The target is a plasmid stabilization system protein from the PVC group.

Target sequence: MNVQLSGEAERDLLNGVAFYDGGDRHAGDHFLESLTTDLRSLSFLGGVHAMRHGYHCMSASRFPFAIYYAVDSGSIFVIAILDERRDPGWIANRLQLG

Starting nanobody, numbered sequentially along its chain: QVQLQESGGGLVQPGGSLRLSCAASGFRFRLYAMSWVRQAPGEGREWVSDINYKGDEKYYADSVKGRFTIARDNVKNTLYLLMDSLKSDDTAVYYCARPALPLSTRGDYAYWGQGTQVTVSS

Folding the sequences together gives this model.
Amino acid sequence: MNVQLSGEAERDLLNGVAFYDGGDRHAGDHFLESLTTDLRSLSFLGGVHAMRHGYHCMSASRFPFAIYYAVDSGSIFVIAILDERRDPGWIANRLQLG
Amino acid sequence: QVQLQESGGGLVQPGGSLRLSCAASGFRFRLYAMSWVRQAPGEGREWVSDINYKGDEKYYADSVKGRFTIARDNVKNTLYLLMDSLKSDDTAVYYCARPALPLSTRGDYAYWGQGTQVTVSS
Repeated sequence: MNVQLSGEAERDLLNGVAFYDGGDRHAGDHFLESLTTDLRSLSFLGGVHAMRHGYHCMSASRFPFAIYYAVDSGSIFVIAILDERRDPGWIANRLQLG
Repeated sequence: QVQLQESGGGLVQPGGSLRLSCAASGFRFRLYAMSWVRQAPGEGREWVSDINYKGDEKYYADSVKGRFTIARDNVKNTLYLLMDSLKSDDTAVYYCARPALPLSTRGDYAYWGQGTQVTVSS
């Protein structure tokens, strides 16, 4: 299946890289590498994850982040990549189910 | 919409130089590794160069090492290819390409520009 990121999910990745770069000089690179490996796994695991806030939710393998995505006609659309430690109300609002 | 637009091609003599640019829009440019790929008349596409998302790791095909320099400006969302010591074998349409996902491996070219023609002849 094709995996695509929304502009908001891309911004989420940039924010994560910046956050980890603020600590260790190479930590942002490791974050992006790990998250990209997780995203690539959706090409064959897409649709198997439990739903949260109206989207499939995959926990990142090495970082306390969750990848929220939808499946449509054999394509995977990643709509958010969020720190799991954020306030639950903020996460729900960010995902904005209507 | 992901958009990539190359410019800077032209006709040059052997030994000449050109600077190619690729203007990127419709995505977060600084998340993605970027590539230059070329296609000579009647031939398949040939990988030329890759640059990582930060711009601090650069890779070149053996045919262009020492003559070409890849660069990026993450503020202007622009990819560059500085070509020196051009040879007739460098004649091709040059494309910039973006992978499907951030931090991609060589050979992942999900999005392409229209290309810019480089012609090296005496």

All structures and binding outcomes here are computational estimates, and none has been measured.

Problem: Each step alters the template, the best binder so far, which is initially the starting nanobody. Its F27, in CDR1, grazes target E10, and its L103, in CDR3, rests against target L32 and E33. What do F27→L and L103→Y do together?

Solution: The variant ranks worse and cannot be reliably placed on the target. Tyrosine may be too bulky beside that helix, though either substitution could be responsible.

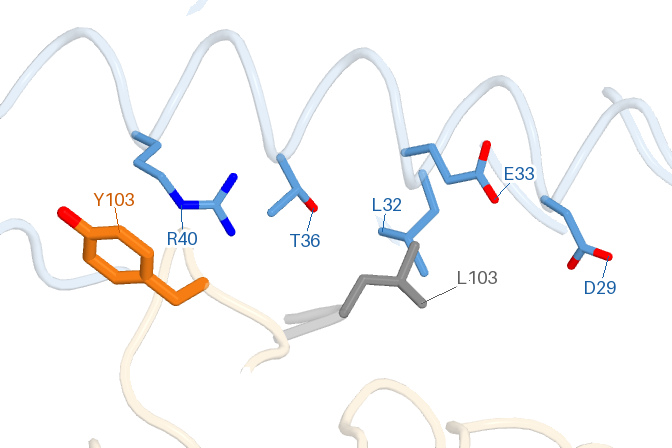
L103→Y overlaid on the template's pose, with the old side chain gray, the new one orange and target residues, including L32 and E33, blue. Here and below, any dashes link polar atoms that lie close in one sampled model; some don't hold up in repeat predictions, and the text doesn't count them.

Problem: Binder L31, in CDR1, lies against target E10, L13 and L14. Binder Y53, in CDR2, hydrogen-bonds to target D29 and touches L32. How do L31→F and Y53→T fare?

Solution: They are predicted to be very harmful, leaving the binding geometry uncertain. Phenylalanine might crowd the target's leucines, or threonine might fall short of D29.

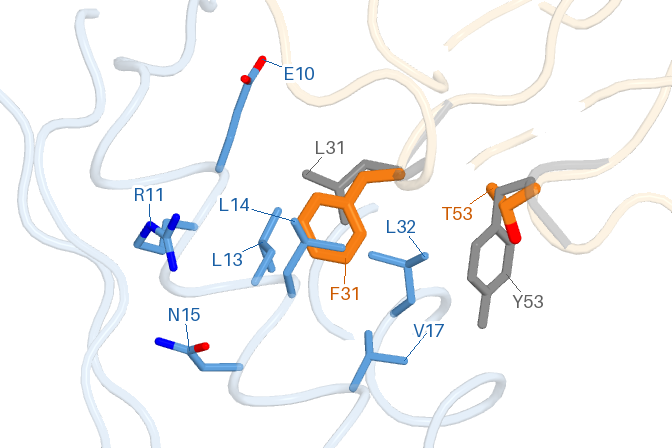
L31→F and Y53→T overlaid on the template's pose, near target L13, L14 and L32.

Problem: Binder K54, in CDR2, forms salt bridges with target D21 and D29. What if K54→F is combined with L31→Q, at the position touching target L13 and L14?

Solution: This pair ranks far worse, and no dependable complex emerges. Removing a complementary charge and putting a polar amide against leucines are both plausible costs, but this step cannot separate them.

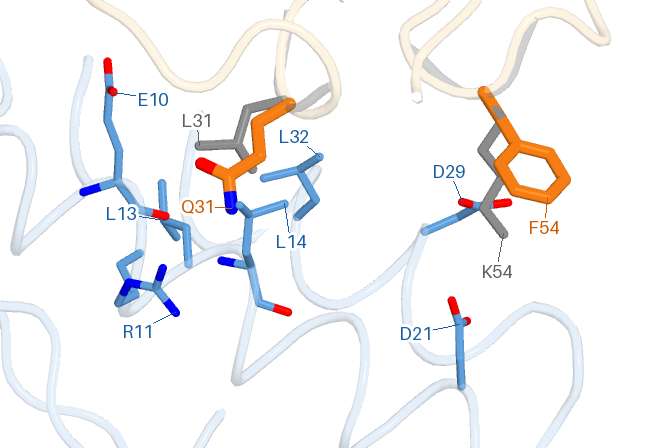
L31→Q and K54→F overlaid on the template's pose, near target L13, L14, D21 and D29.

Problem: Binder R28, in CDR1, lies along target E10, R11 and L14, with a backbone hydrogen bond to E10 and its charge close to the positive R11. Binder P102, in CDR3, touches target L5. What follows from R28→I with P102→Y?

Solution: The combination is computed to be unfavorable, with no trustworthy contacts to inspect. Isoleucine should remove a repulsion, so the cost may come from trading a compact, rigid proline for a large aromatic residue.

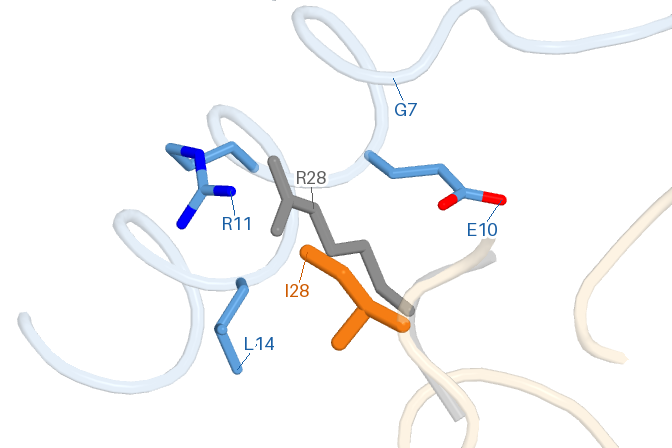
R28→I beside target E10, R11 and L14.

Problem: Can a flexible, unbranched side chain take over binder L103's contacts with target L32 and E33, through L103→M alone?

Solution: The design ranks far worse, and its placement is unresolved. Methionine is also hydrophobic, which suggests that shape or rigidity matters here too.

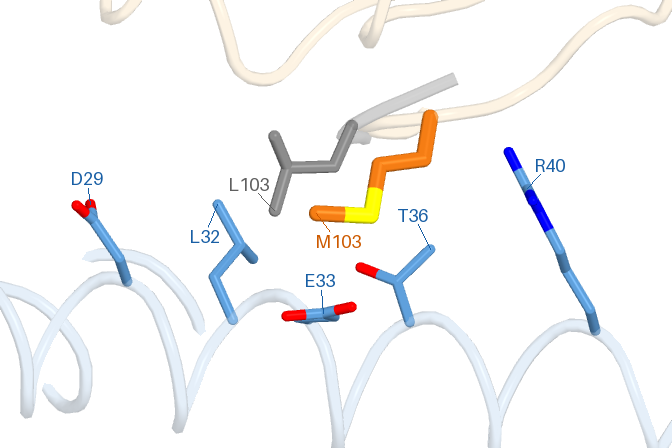
L103→M beside target L32, E33 and T36.

Problem: Binder P102 meets L5 on a target strand. What does the much larger side chain of P102→W do?

Solution: It is predicted to be very harmful, and yields no credible bound arrangement. As with tyrosine, the ring may not fit, or CDR3 may depend on proline to hold its shape.

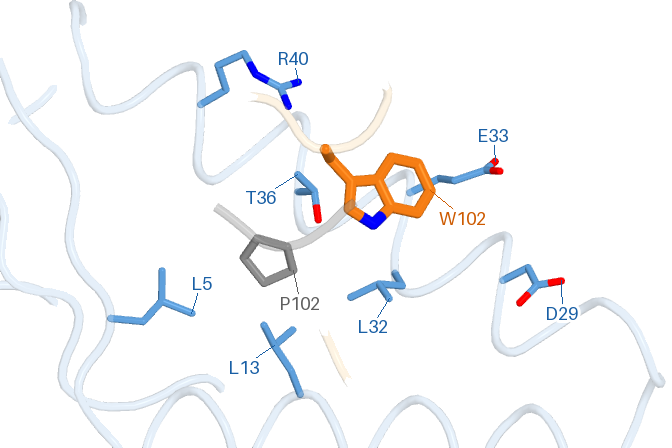
P102→W overlaid on the template's pose, near target L5, L13 and L32.

Problem: Binder R98, in CDR3, makes only marginal contact with target E10. Does R98→N matter?

Solution: It does, ranking worse and leaving the complex ill defined. So faint a contact hardly explains this, although arginine may attract E10 from a distance or support its own loop.

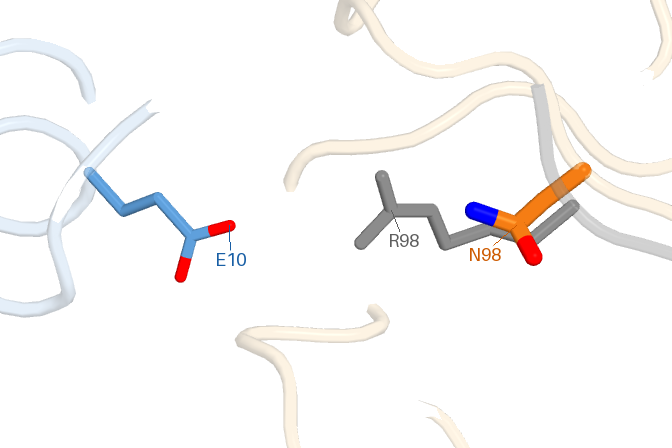
R98→N beside target E10.

Problem: Binder R28 touches target E10 and L14 as well as the like-charged R11. How does the short, neutral, polar replacement R28→N perform?

Solution: It is computed to be strongly unfavorable, with no reliable docking. Removing the charge is apparently not enough, perhaps because asparagine also gives up the carbon chain that lies along the helix.

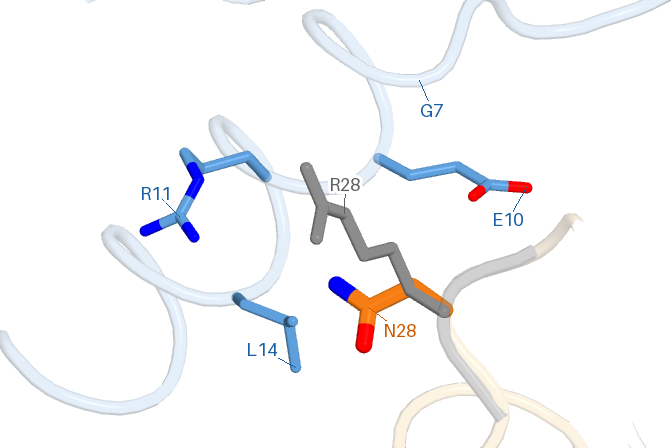
R28→N overlaid on the template's pose, near target E10, R11 and L14.

Problem: Binder L101, in CDR3, nestles against target V3, L39 and R40, while binder F27 skims target E10. What comes of F27→L with L101→D?

Solution: The variant ranks far worse, and its contacts cannot be assigned. Despite the nearby R40, aspartate probably suits this largely hydrophobic patch poorly, though F27→L may share the blame.

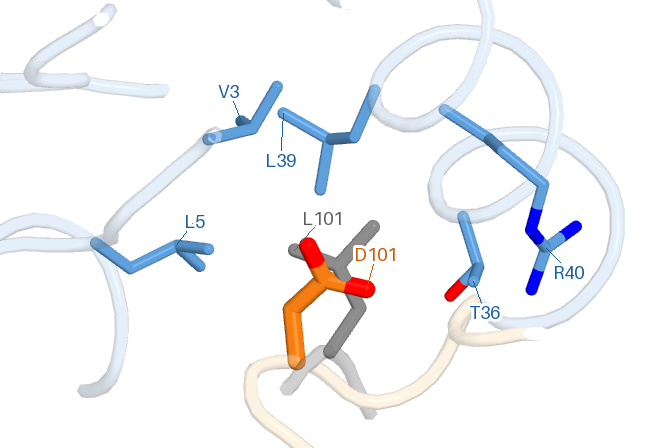
L101→D overlaid on the template's pose, near target V3, L39 and R40.

Problem: Binder Y53 hydrogen-bonds to target D29 and leans on L32. What is the effect of Y53→R?

Solution: The design ranks far better and becomes the template. R53 forms a salt bridge with target D29 while still touching L32, and binder L101 gains contact with target L5. Arginine likely suits this spot because its charged tip pairs with the acid while its carbon chain can rest on the leucine.

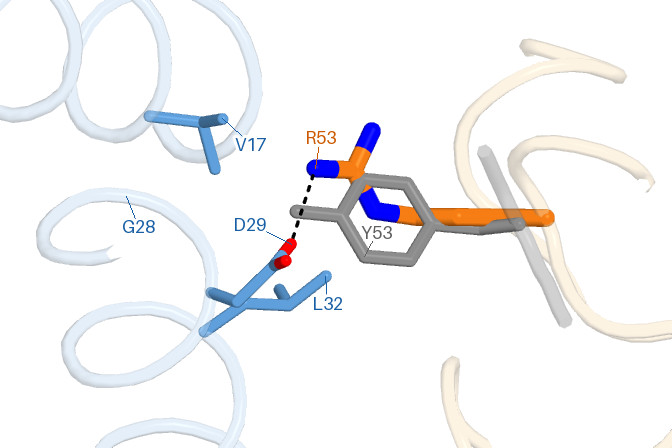
Y53→R beside target V17, D29 and L32.

Problem: In the template carrying R53, binder R28 still lies against target E10, R11 and L14. What does R28→I do by itself?

Solution: It is predicted to be helpful and is carried forward. I28 keeps those contacts and the backbone hydrogen bond to E10, without placing a positive charge beside R11. Relieving repulsion while preserving packing is the likely benefit. This casts suspicion on P102→Y in the earlier pairing, although that template was different.

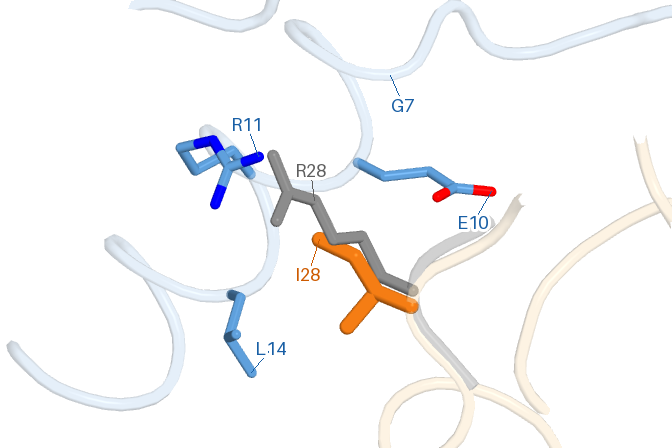
R28→I near target G7, E10, R11 and L14.

Problem: Binder Y32, in CDR1, presses against target E10 and hydrogen-bonds to it, while binder L103 touches target L32 and E33. How do Y32→K and L103→A compare with the template?

Solution: Together they are computed to be strongly unfavorable, and the binding mode is uncertain. Lysine could in principle pair with E10, but losing the aromatic ring, most of the leucine side chain, or both may cost more.

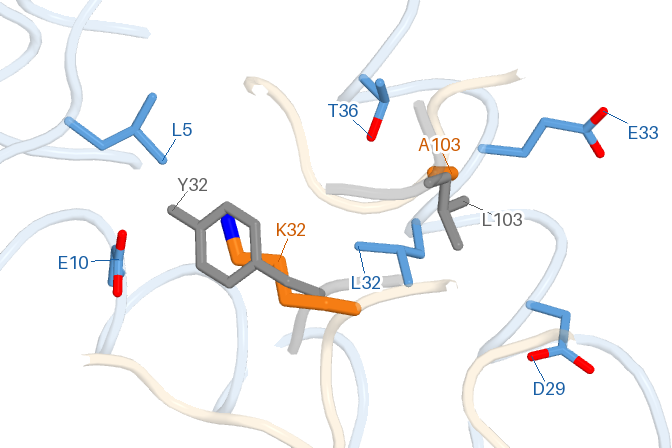
Y32→K and L103→A near target E10, L32 and E33.

Problem: In the current template, binder R98 forms a salt bridge with target E10, and binder I28 contacts target E10, R11 and L14. What happens with I28→V and R98→T?

Solution: The result ranks far worse. V28 retains the backbone hydrogen bond and packing with E10 but no longer reaches R11 or L14, and T98 has no consistent partner on the target. Binder R53 gains a salt bridge with target D21 and leaves L32. The reduced packing, the lost charge at 98, or both could explain the drop.

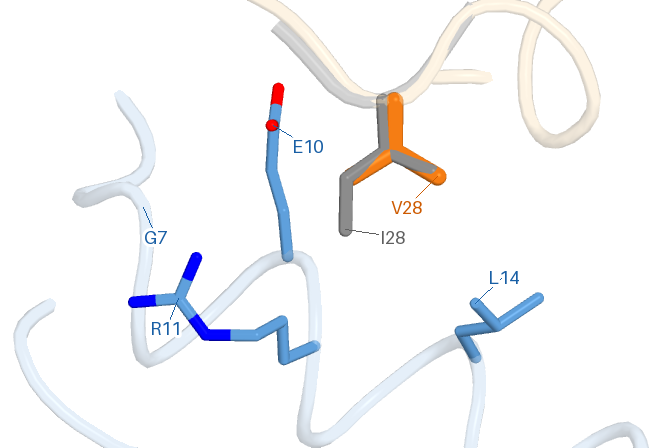
I28→V beside target E10, R11 and L14.

Problem: Binder I28 sits on target E10, R11 and L14, and binder L103 on target L32 and E33. What about I28→L with L103→V?

Solution: This pair ranks better, and both substitutions enter the template. L28 preserves the contacts of isoleucine. V103 keeps those of leucine, adding target T36 and a backbone hydrogen bond to target R40. Binder L101 also reaches T36, binder R53 exchanges its contact with target L32 for a salt bridge with target D21, and binder R98 loses its bridge to target E10. The compact valine may let CDR3 settle closer to the helix, but neither substitution is tested alone.

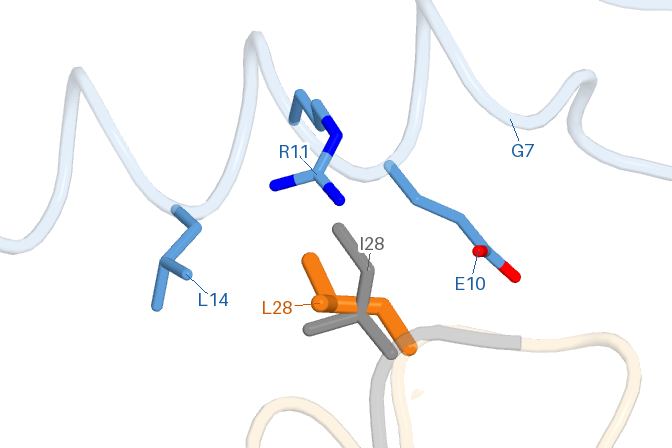
I28→L beside target E10, R11 and L14.

Problem: Binder Y32 still touches and hydrogen-bonds to target E10. How does Y32→E affect the design?

Solution: It is predicted to be very harmful, with no dependable fit to the target. Glutamate removes the ring and probably sets one negative charge against another.

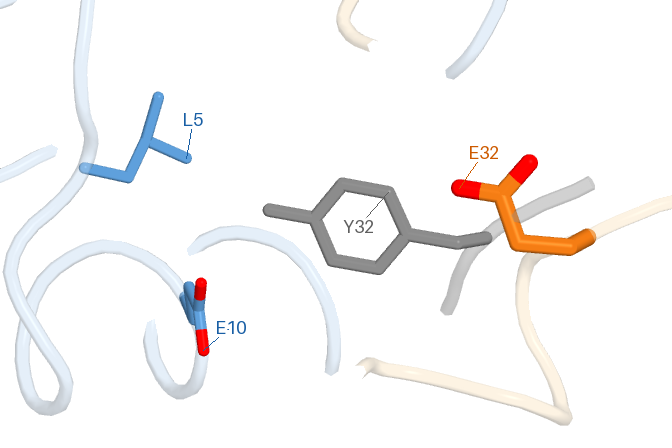
Y32→E near target L5 and E10.

Problem: Binder R53 now forms salt bridges with target D21 and D29. What does R53→W bring?

Solution: It ranks worse, so R53 stays. W53 rests against target D29 and L32 but forms no salt bridges, suggesting that aromatic packing does not make up for charge pairing here.

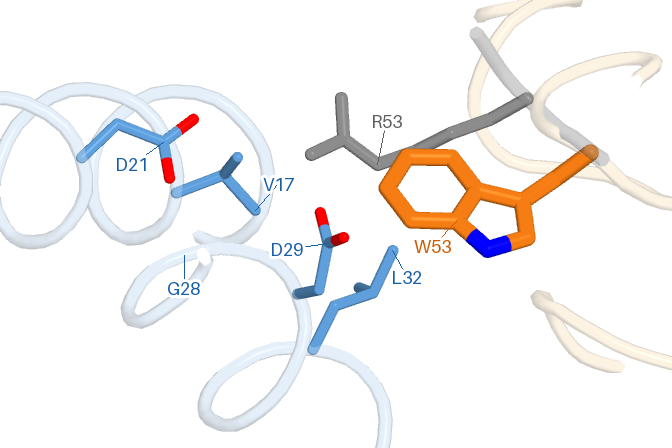
R53→W near target D21, D29 and L32.

The best design overall carries R28→L, Y53→R and L103→V. It ranks far better than the start, and its interface is predicted with confidence.

Final sequence: QVQLQESGGGLVQPGGSLRLSCAASGFLFRLYAMSWVRQAPGEGREWVSDINRKGDEKYYADSVKGRFTIARDNVKNTLYLLMDSLKSDDTAVYYCARPALPVSTRGDYAYWGQGTQVTVSS

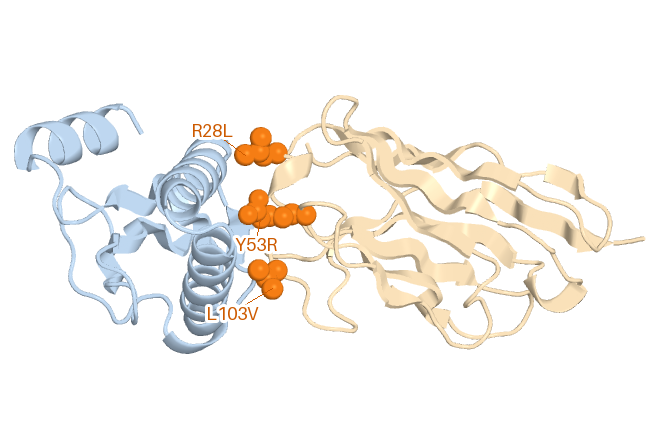
The final complex, with the target pale blue, the binder pale orange and the side chains that differ from the start as orange spheres.

Against this target, the predictions favor positive charge in CDR2, where binder R53 and K54 face the acidic patch of target D21 and D29. Arginine at 53 has the clearest support, outranking both tyrosine and tryptophan.

Along the target helix bearing E10, R11, L13 and L14, they favor leucine or isoleucine at binder position 28 over arginine or asparagine. They also favor keeping binder Y32 as a hydrogen-bond partner for E10, and R98 even though its salt bridge comes and goes.

In CDR3, the preferred side chains are nonpolar and modest in size: binder L101, P102 and V103 cover target L5, L32, E33, T36, L39 and R40. The case for binder L31, K54, L101 and V103 rests on modelled contacts and paired substitutions, so it is less certain. For better predicted binding, avoid an acid at 32 and probably at 101, large aromatic rings at 102, and methionine at 103.